Design review: a 64-residue minibinder against a flavin reductase-like domain protein

The target is a flavin reductase-like domain-containing protein from Gammaproteobacteria; the sequence here may be one domain of it.

Target sequence: MNNELFCQTMRQLASGVAVITAESDGQLHAMTATSFTSVSAEPPLALVCVKRGSNTDQLVAKAGRIGISLLCESQRKISNRYAWKNPDRDRFDDLDTRRCPGGALVFNNCAAVMEAVVTESYEAGDHTLYIVQIDYASVDEEIRPLLYWKGNYAGLEMPEASPRMAAGGAS

Starting binder sequence: DMEEDVEEIAKKAVEDMKNEEEVYEYAEDMFDQRSESFPVTSEDFEKMLKIFREVRKEYLKENQ

Predicted starting complex, target first:
Amino acid sequence: MNNELFCQTMRQLASGVAVITAESDGQLHAMTATSFTSVSAEPPLALVCVKRGSNTDQLVAKAGRIGISLLCESQRKISNRYAWKNPDRDRFDDLDTRRCPGGALVFNNCAAVMEAVVTESYEAGDHTLYIVQIDYASVDEEIRPLLYWKGNYAGLEMPEASPRMAAGGAS
Amino acid sequence: DMEEDVEEIAKKAVEDMKNEEEVYEYAEDMFDQRSESFPVTSEDFEKMLKIFREVRKEYLKENQ
Repeated sequence: MNNELFCQTMRQLASGVAVITAESDGQLHAMTATSFTSVSAEPPLALVCVKRGSNTDQLVAKAGRIGISLLCESQRKISNRYAWKNPDRDRFDDLDTRRCPGGALVFNNCAAVMEAVVTESYEAGDHTLYIVQIDYASVDEEIRPLLYWKGNYAGLEMPEASPRMAAGGAS
Repeated sequence: DMEEDVEEIAKKAVEDMKNEEEVYEYAEDMFDQRSESFPVTSEDFEKMLKIFREVRKEYLKENQ
């Protein structure tokens, strides 16, 4: 399996778009991520995969606490800011943000936000796998998520929901 | 729309680039950071680099 084919294959997996924030000693950093997933409900655990040695990796390891913002479909520009090198990457003062109870920064108007504590970490290839325990969450059921698929941002097109269709469990 | 986003960044950054080597290094670092967030391909990098070169070419033309 060559690296090119692996990446072409992985981009076929449609995902939500998260922004991971970490802060220590007055240093605030954010990284857009699609490598975020649930691990456990009891206790409430998630997985965040971060490239080893990146600014995010170093700061998450030092801070031990992160914010997680599941972006909405209109927040493409926030996603891009924290997914590219650019002059505005470390800037947050022009964005709509708030602090979680434990101090983590998250973005307003997201489909959901979370605050979490790092409980374990593992090395796997060129990434650090952070197991984080969620200790704060807020959901907005009316907000549609930002998606990423085949190298492009996308939005959900939902069929009109009905109680019978949702209750039926049929696909 | 990647192309539009890359073009916007390049316009802000190109003024500080002295030569082709600095253009390549900026684009490479930008691509590496993108790869931290999303799966990327060599075709993506080629598109990014092409945009940077075109933006710099236009910048140099306008500032002579």

The site centers on the target's exposed W84 and K85, in a loop that runs on through N86, P87, D88 and R89. Beside it lies a helical stretch with R76, K77, N80, R81 and A83. Strand residues T32 and K51, with T34 just beyond, form another edge, and the target's first helix adds E4, C7, M10 and R11.

The starting binder is three helices. Helix 1 sets M2, V6 and I9 against W84, while D1 and D5 pair with R76 and K12 pairs with D88. Helix 2 lays Y26, D29, M30 and Q33 over W84 and K85, places E36 against K51, and ends with S37 bonded to the T32 and T34 strand. F38 then sits among T32, T34, A83, Y148 and Y153. P39, S42 and D44 meet the target's first helix, and M48 reaches back to W84.

Both the structures and the outcomes below are computed, from predicted complexes judged at the binding interface; nothing here is measured. Each round is compared with the running best, which changes only when a round improves on it.

1. Change: D5S + F38Y + S42P + E43Q. Effect on the binder's predicted hold on the target: looser. The running best stays the starting design. In it, binder D5 pairs with R76 and bonds to N80, F38 fills a largely greasy pocket, S42 bonds to target E4, and E43 has no steady contact. The variant is not placed reliably on the site, so its new contacts can't be read. Losing the acid at 5 could plausibly hurt, but four replacements came together and none can be singled out.

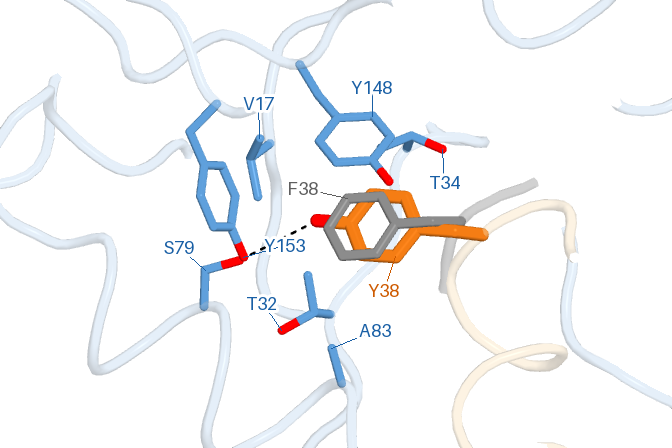
Binder F38Y near target T32, T34, A83, Y148 and Y153, with the old side chain gray, the new one orange and the target's residues blue. Each close-up shows one of several predicted models, with close polar atoms joined by dashes; a bond that most other predictions lack is treated as absent in the text.

2. With Q33S, predicted binding holds steady, and the running best is unchanged. Q33, on helix 2, rests on W84 and K85 and hydrogen-bonds to the backbone of K85 and to R89. S33 keeps all of these contacts despite being shorter, which probably explains the level result. Elsewhere, binder E8 picks up a salt bridge with K77.

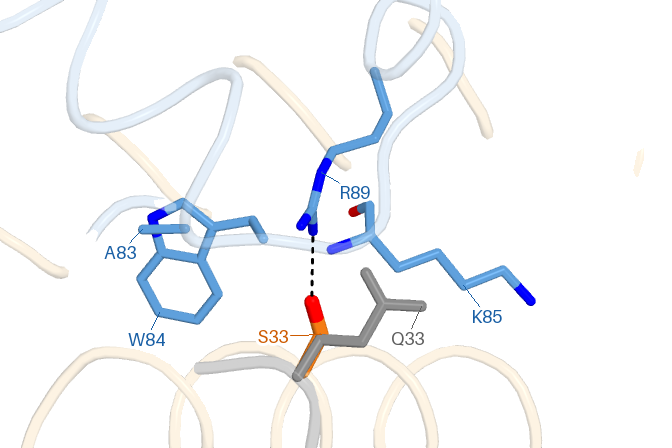
Binder Q33S beside target A83, W84, K85 and R89.

3. Per the run's predictions, E8D appears to be neutral, so the starting design remains the running best. E8 sits on helix 1 and only grazes K77; the shorter D8 has no steady contact at all. With so little contact to lose, a level result is unsurprising.

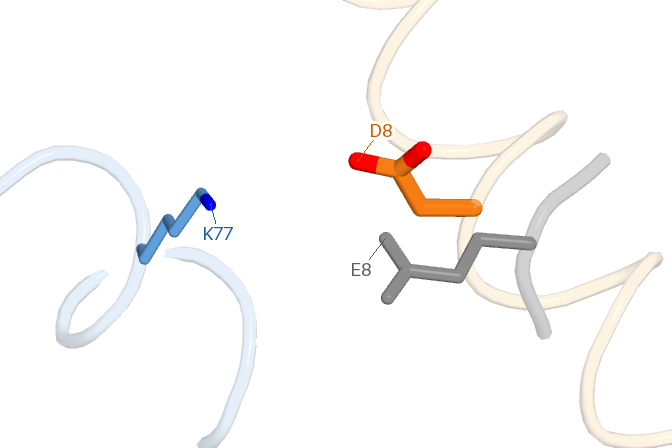
Binder E8D near target K77.

4. For T41G, the model expects binding to fall, and the running best stands. T41 is in the loop before helix 3, lightly touching target E4, Q8 and R11. With G41 the model no longer settles on a dependable placement. Glycine has no side chain and loosens a backbone, so this loop may need the stiffness more than the faint contacts.

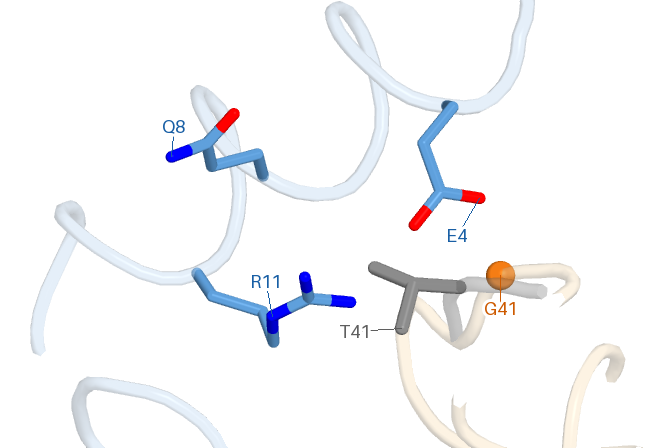
Binder T41G near target E4, Q8 and R11.

5. For the V6A + Q33S + R34V + P39H variant, predicted affinity for the target relative to the running best rises, and all four replacements are carried forward. A6 still meets W84. S33 now bonds to the backbone of A83 as well as K85, and keeps R89. V34 keeps its backbone bond to A83 and its packing on W84, now without a positive charge. H39 keeps C7 and M10 but no longer shows P39's contacts with R11. Q33S alone was level in round 2, so the gain probably needs at least one of the other three; which one is unresolved.

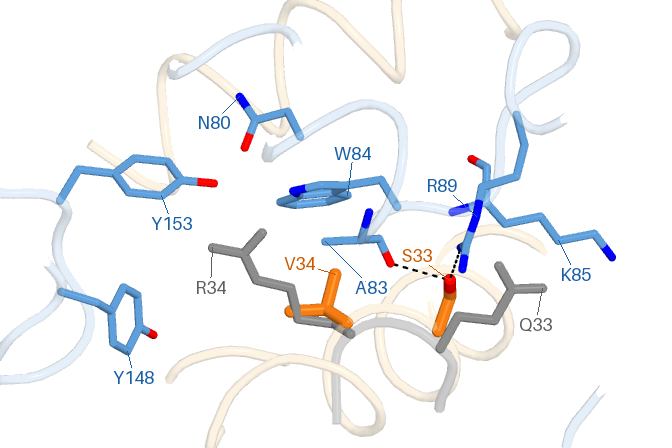
Binder Q33S and R34V near target A83, W84, K85 and R89.

6. Change: S33F. Effect on the binder's predicted hold on the target: neither tighter nor looser. The round 5 design stays the running best. S33 bonds to the backbone of A83 and K85 and to R89, and rests on W84. F33 gives up those hydrogen bonds and lies against K85 and R89 instead. The added surface contact may roughly repay the lost polar bonds.

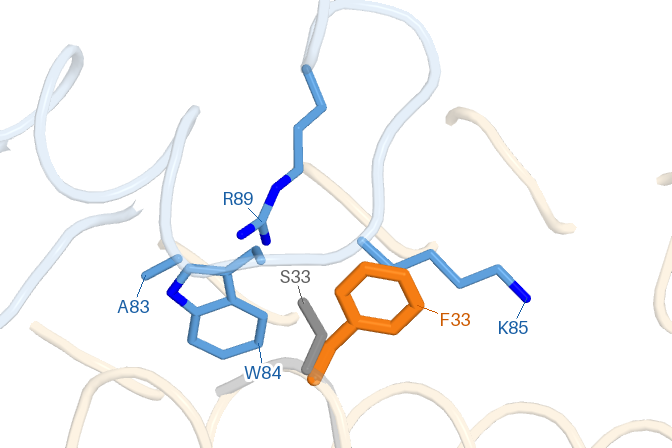
Binder S33F near target A83, W84, K85 and R89.

7. With I9M + D29E + S33N + E36L, predicted binding weakens sharply, and none of the four is kept. Before the change, I9 packs on W84, D29 pairs with K85, S33 makes its hydrogen bonds, and E36 lies along K51. The variant has no trustworthy placement, so its contacts can't be compared. L36 does remove a negative charge facing a lysine, but the round doesn't separate that from the other three.

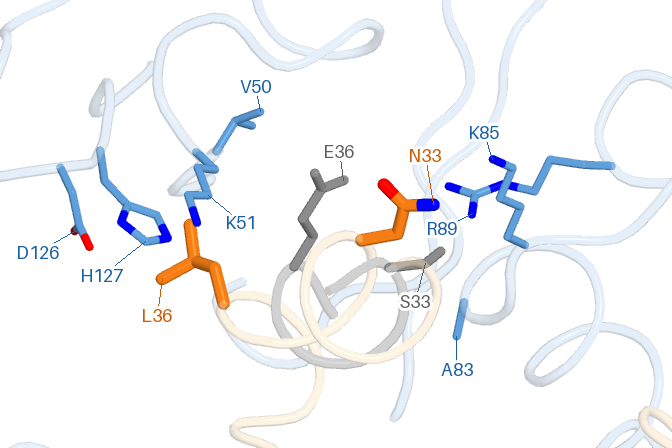
Binder S33N and E36L, with the variant laid onto the earlier design's pose, near target K51, A83, K85, R89 and H127.

8. Per the run's predictions, D1S appears to boost binding, and S1 is carried forward. D1, at the binder's first residue, bonds to R76 through its backbone; S1 merely brushes R76. Giving up an acid beside an arginine would not normally be expected to help, and the contacts don't explain the gain.

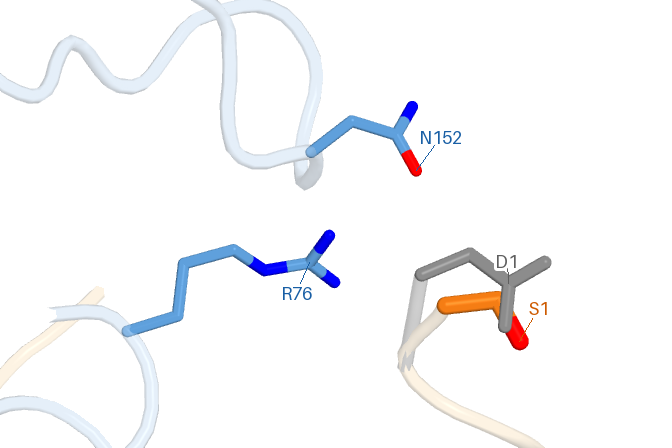
Binder D1S near target R76 and N152.

9. For A13N, the model expects binding to hold, and the running best is unchanged. A13 lies on helix 1 with no steady contact, and N13 only skims P87. A small polar side chain at the rim seems to be tolerated without adding much.

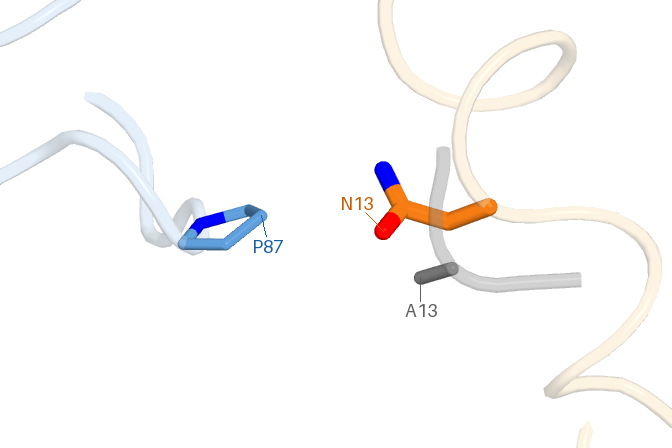
Binder A13N near target P87.

10. For the D44P variant, predicted affinity for the target relative to the running best falls, so D44 stays. D44, on helix 3, forms a salt bridge with R11, while P44 hardly reaches it. H39 also leaves C7 and M10, and the backbone bond from S42 to target E4 disappears. New contacts from V40 to F6 and C7, and from S37 to T34, do not make up the difference. The lost charge pairing with R11 is a likely part of the cause.

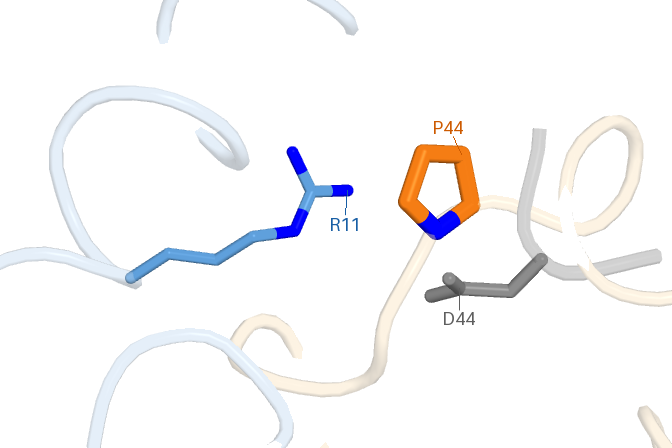
Binder D44P near target R11.

11. Change: E8W + E36L. Effect on the binder's predicted hold on the target: much looser. The running best stays as it was. E8 pairs with K77, whereas W8 only skirts N80 and R81. L36 leaves K51 for S35 and H127 on the target. Binder M2, D5 and A6 all come away from W84, although K12 gains a salt bridge with D88 and F38 gains contacts with W84 and Y148. Both replacements trade an acid for a greasy side chain near basic residues, which may be the trouble, but their shares can't be separated.

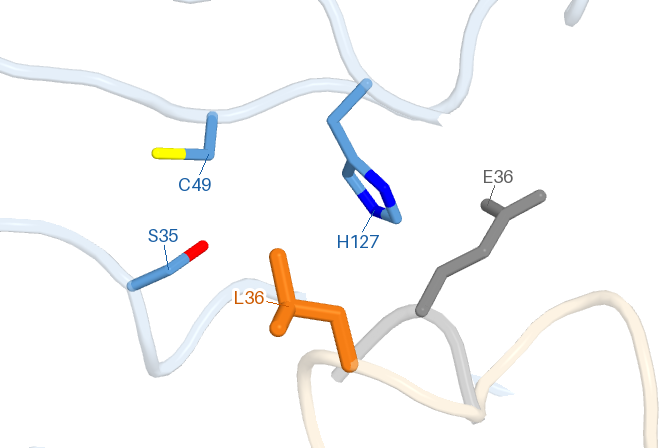
Binder E36L, with the old binder laid onto the new pose, near target S35 and H127.

12. With M30S + M48I, predicted binding improves by a wide margin, and both replacements are carried forward. S30 still meets W84 but lets go of K85; I48 keeps M48's place against W84. Binder E8 now pairs with R76 and I9 touches N86, while S33 loses its bond to the K85 backbone and K12 comes near the like-charged R81. The new salt bridge may help, but the contacts don't account for so large a gain, and the two replacements were not tested apart.

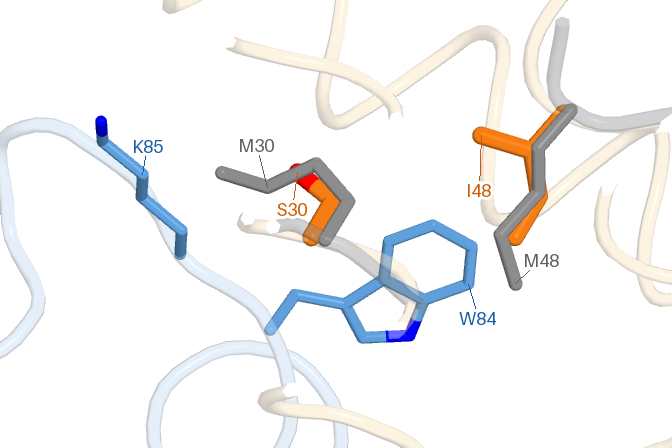
Binder M30S and M48I near target W84 and K85.

13. Per the run's predictions, E36P appears to compromise binding severely, and E36 stays. P36 still lies against K51 and also reaches H127, so the local contact survives. What goes is the backbone bond from V34 to A83, the packing of S37 on T32, and the pairing of E8 with R76. Proline cannot supply a backbone N–H and tends to break helices, so a disturbed helix 2 is the likely reason.

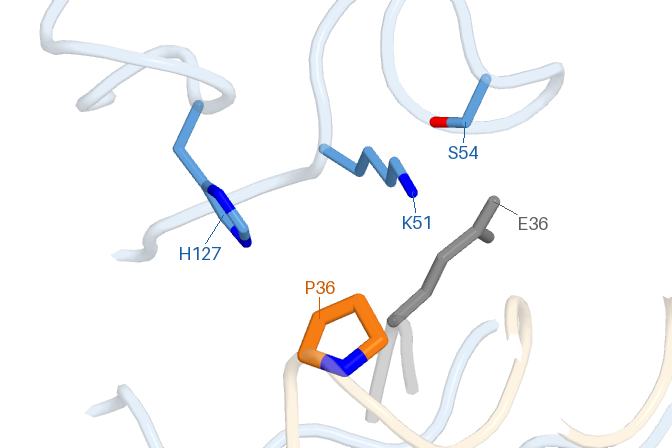
Binder E36P near target K51, S54 and H127.

14. For E8G, the model expects binding to hold, and the running best is unchanged. E8 pairs with R76; G8 has no side chain to do so and makes no steady contact. As with E8D on the earlier design, the prediction hardly depends on this acid, which suggests that its salt bridge adds little.

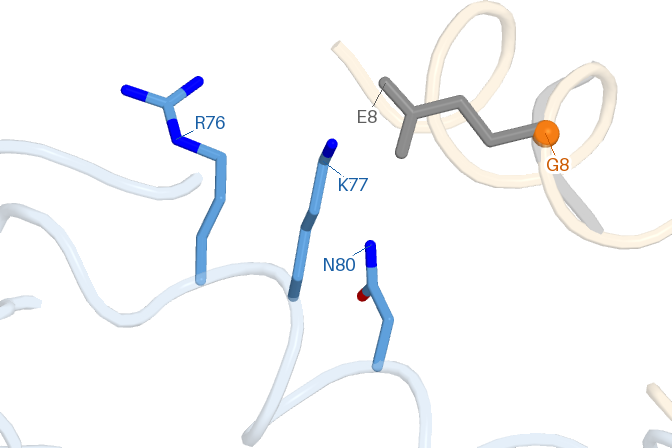
Binder E8G near target R76, K77 and N80.

15. For the I9M + S30R + S33W + V34F variant, predicted affinity for the target relative to the running best falls steeply, and none of the four is adopted. M9 and R30 keep W84, but M9 loses N86. W33 swaps the bonds to A83 and R89 for packing on K85 and R89. F34 keeps its backbone bond and covers A83 and W84. Yet A6 leaves W84 and E8 leaves R76. Crowding from several larger side chains is a plausible cause, though no single one can be blamed.

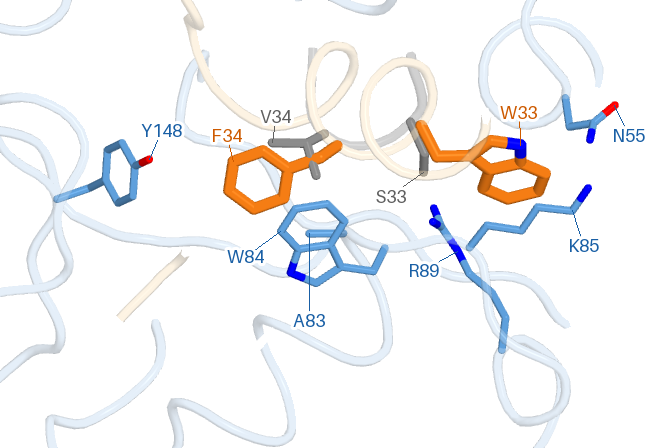
Binder S33W and V34F near target A83, W84, K85, R89 and Y148.

16. Change: S42T. Effect on the binder's predicted hold on the target: neither tighter nor looser. The running best stays. S42 opens helix 3 and bonds to target E4 through both backbone and side chain, and T42 keeps both bonds. Threonine carries the same hydroxyl, which fits the level result. The binder's own E4 also gains a salt bridge with R76.

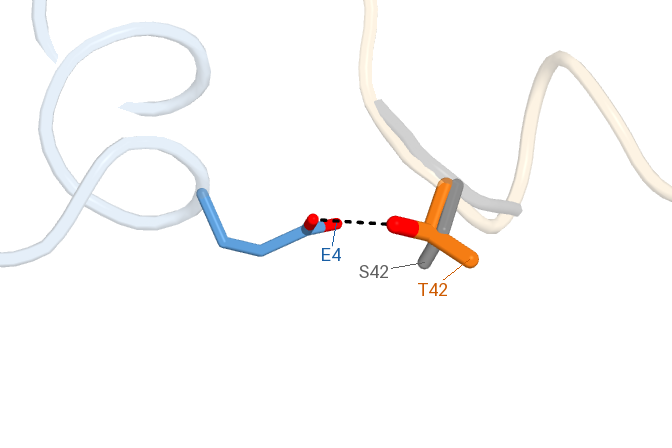
Binder S42T near target E4.

17. With M2Q, predicted binding weakens, and M2 is retained. M2, at the start of helix 1, packs on W84. Q2 leaves it and bonds to N152 through its backbone, while D5 also loses W84 and E8 loses R76. A polar side chain is probably a poorer partner for the broad, greasy face of a tryptophan.

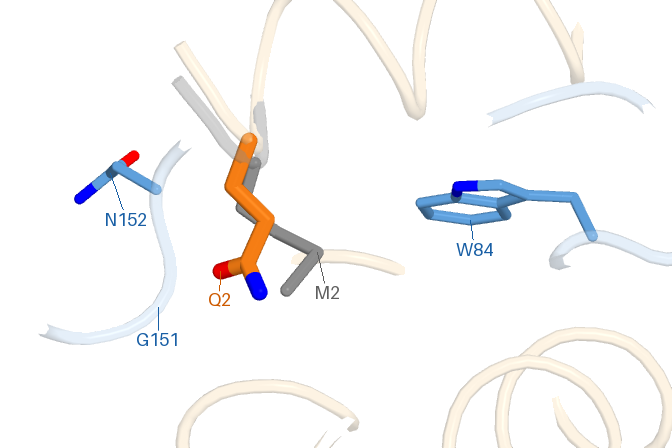
Binder M2Q near target W84, G151 and N152.

18. Per the run's predictions, E8D + Y26V appears to compromise binding, and neither is kept. D8 loses the pairing with R76, and V26 no longer reaches K85, which Y26 packs on; D29 also stops packing on K85. Since E8D and E8G were each level alone, suspicion leans toward the lost aromatic ring at 26, but Y26V was never tried by itself.

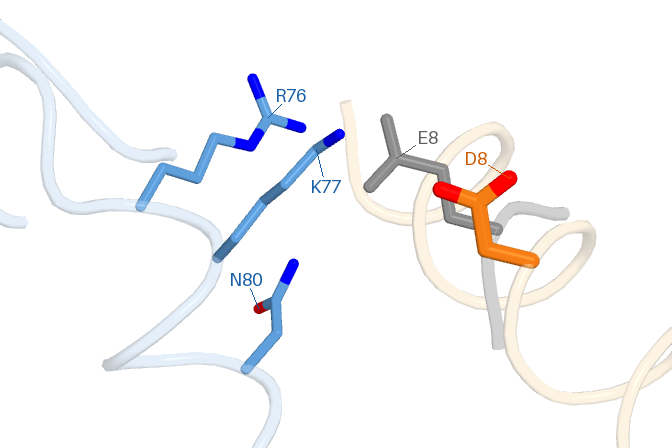
Binder E8D near target R76, K77 and N80.

The overall best is the round 12 design. It carries D1S, V6A, M30S, Q33S, R34V, P39H and M48I, and is predicted to bind far better than the start.

Final binder sequence: SMEEDAEEIAKKAVEDMKNEEEVYEYAEDSFDSVSESFHVTSEDFEKILKIFREVRKEYLKENQ

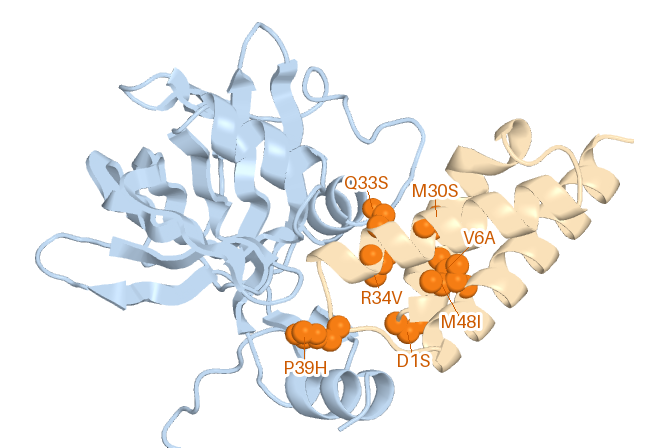
The whole final complex, with the target pale blue, the binder pale orange and the side chains that differ from the start as orange spheres.

What this target wants, as far as the predictions favor anything, is a snug, mostly greasy cover over W84. M2, A6, I9, V34 and I48 supply it, and M2 should stay greasy. Small side chains at 6 and 30 belong to the best design, though each arrived in company. Around that cover, acids suit the basic residues: D5 faces R76, D29 faces K85 and D44 faces R11. D44 has the clearest support; D5 and D29 were changed only in groups. The charge at 8 looks dispensable, and serine is preferred to aspartate at 1.

On helix 2, keep E36 against K51: proline fails there alone, and leucine appears only in failing groups. Y26 is worth keeping over K85, with some doubt. Position 33 accepts glutamine, serine or phenylalanine, while asparagine and tryptophan were seen only in losing combinations. At the far end, keep F38 in its pocket, T41 in its loop, and a hydroxyl at 42, where serine and threonine do equally well. The predictions warn most clearly against proline at 36 or 44, glycine at 41, and a polar side chain at 2. They also give reason for caution about adding several bulky side chains at once around W84.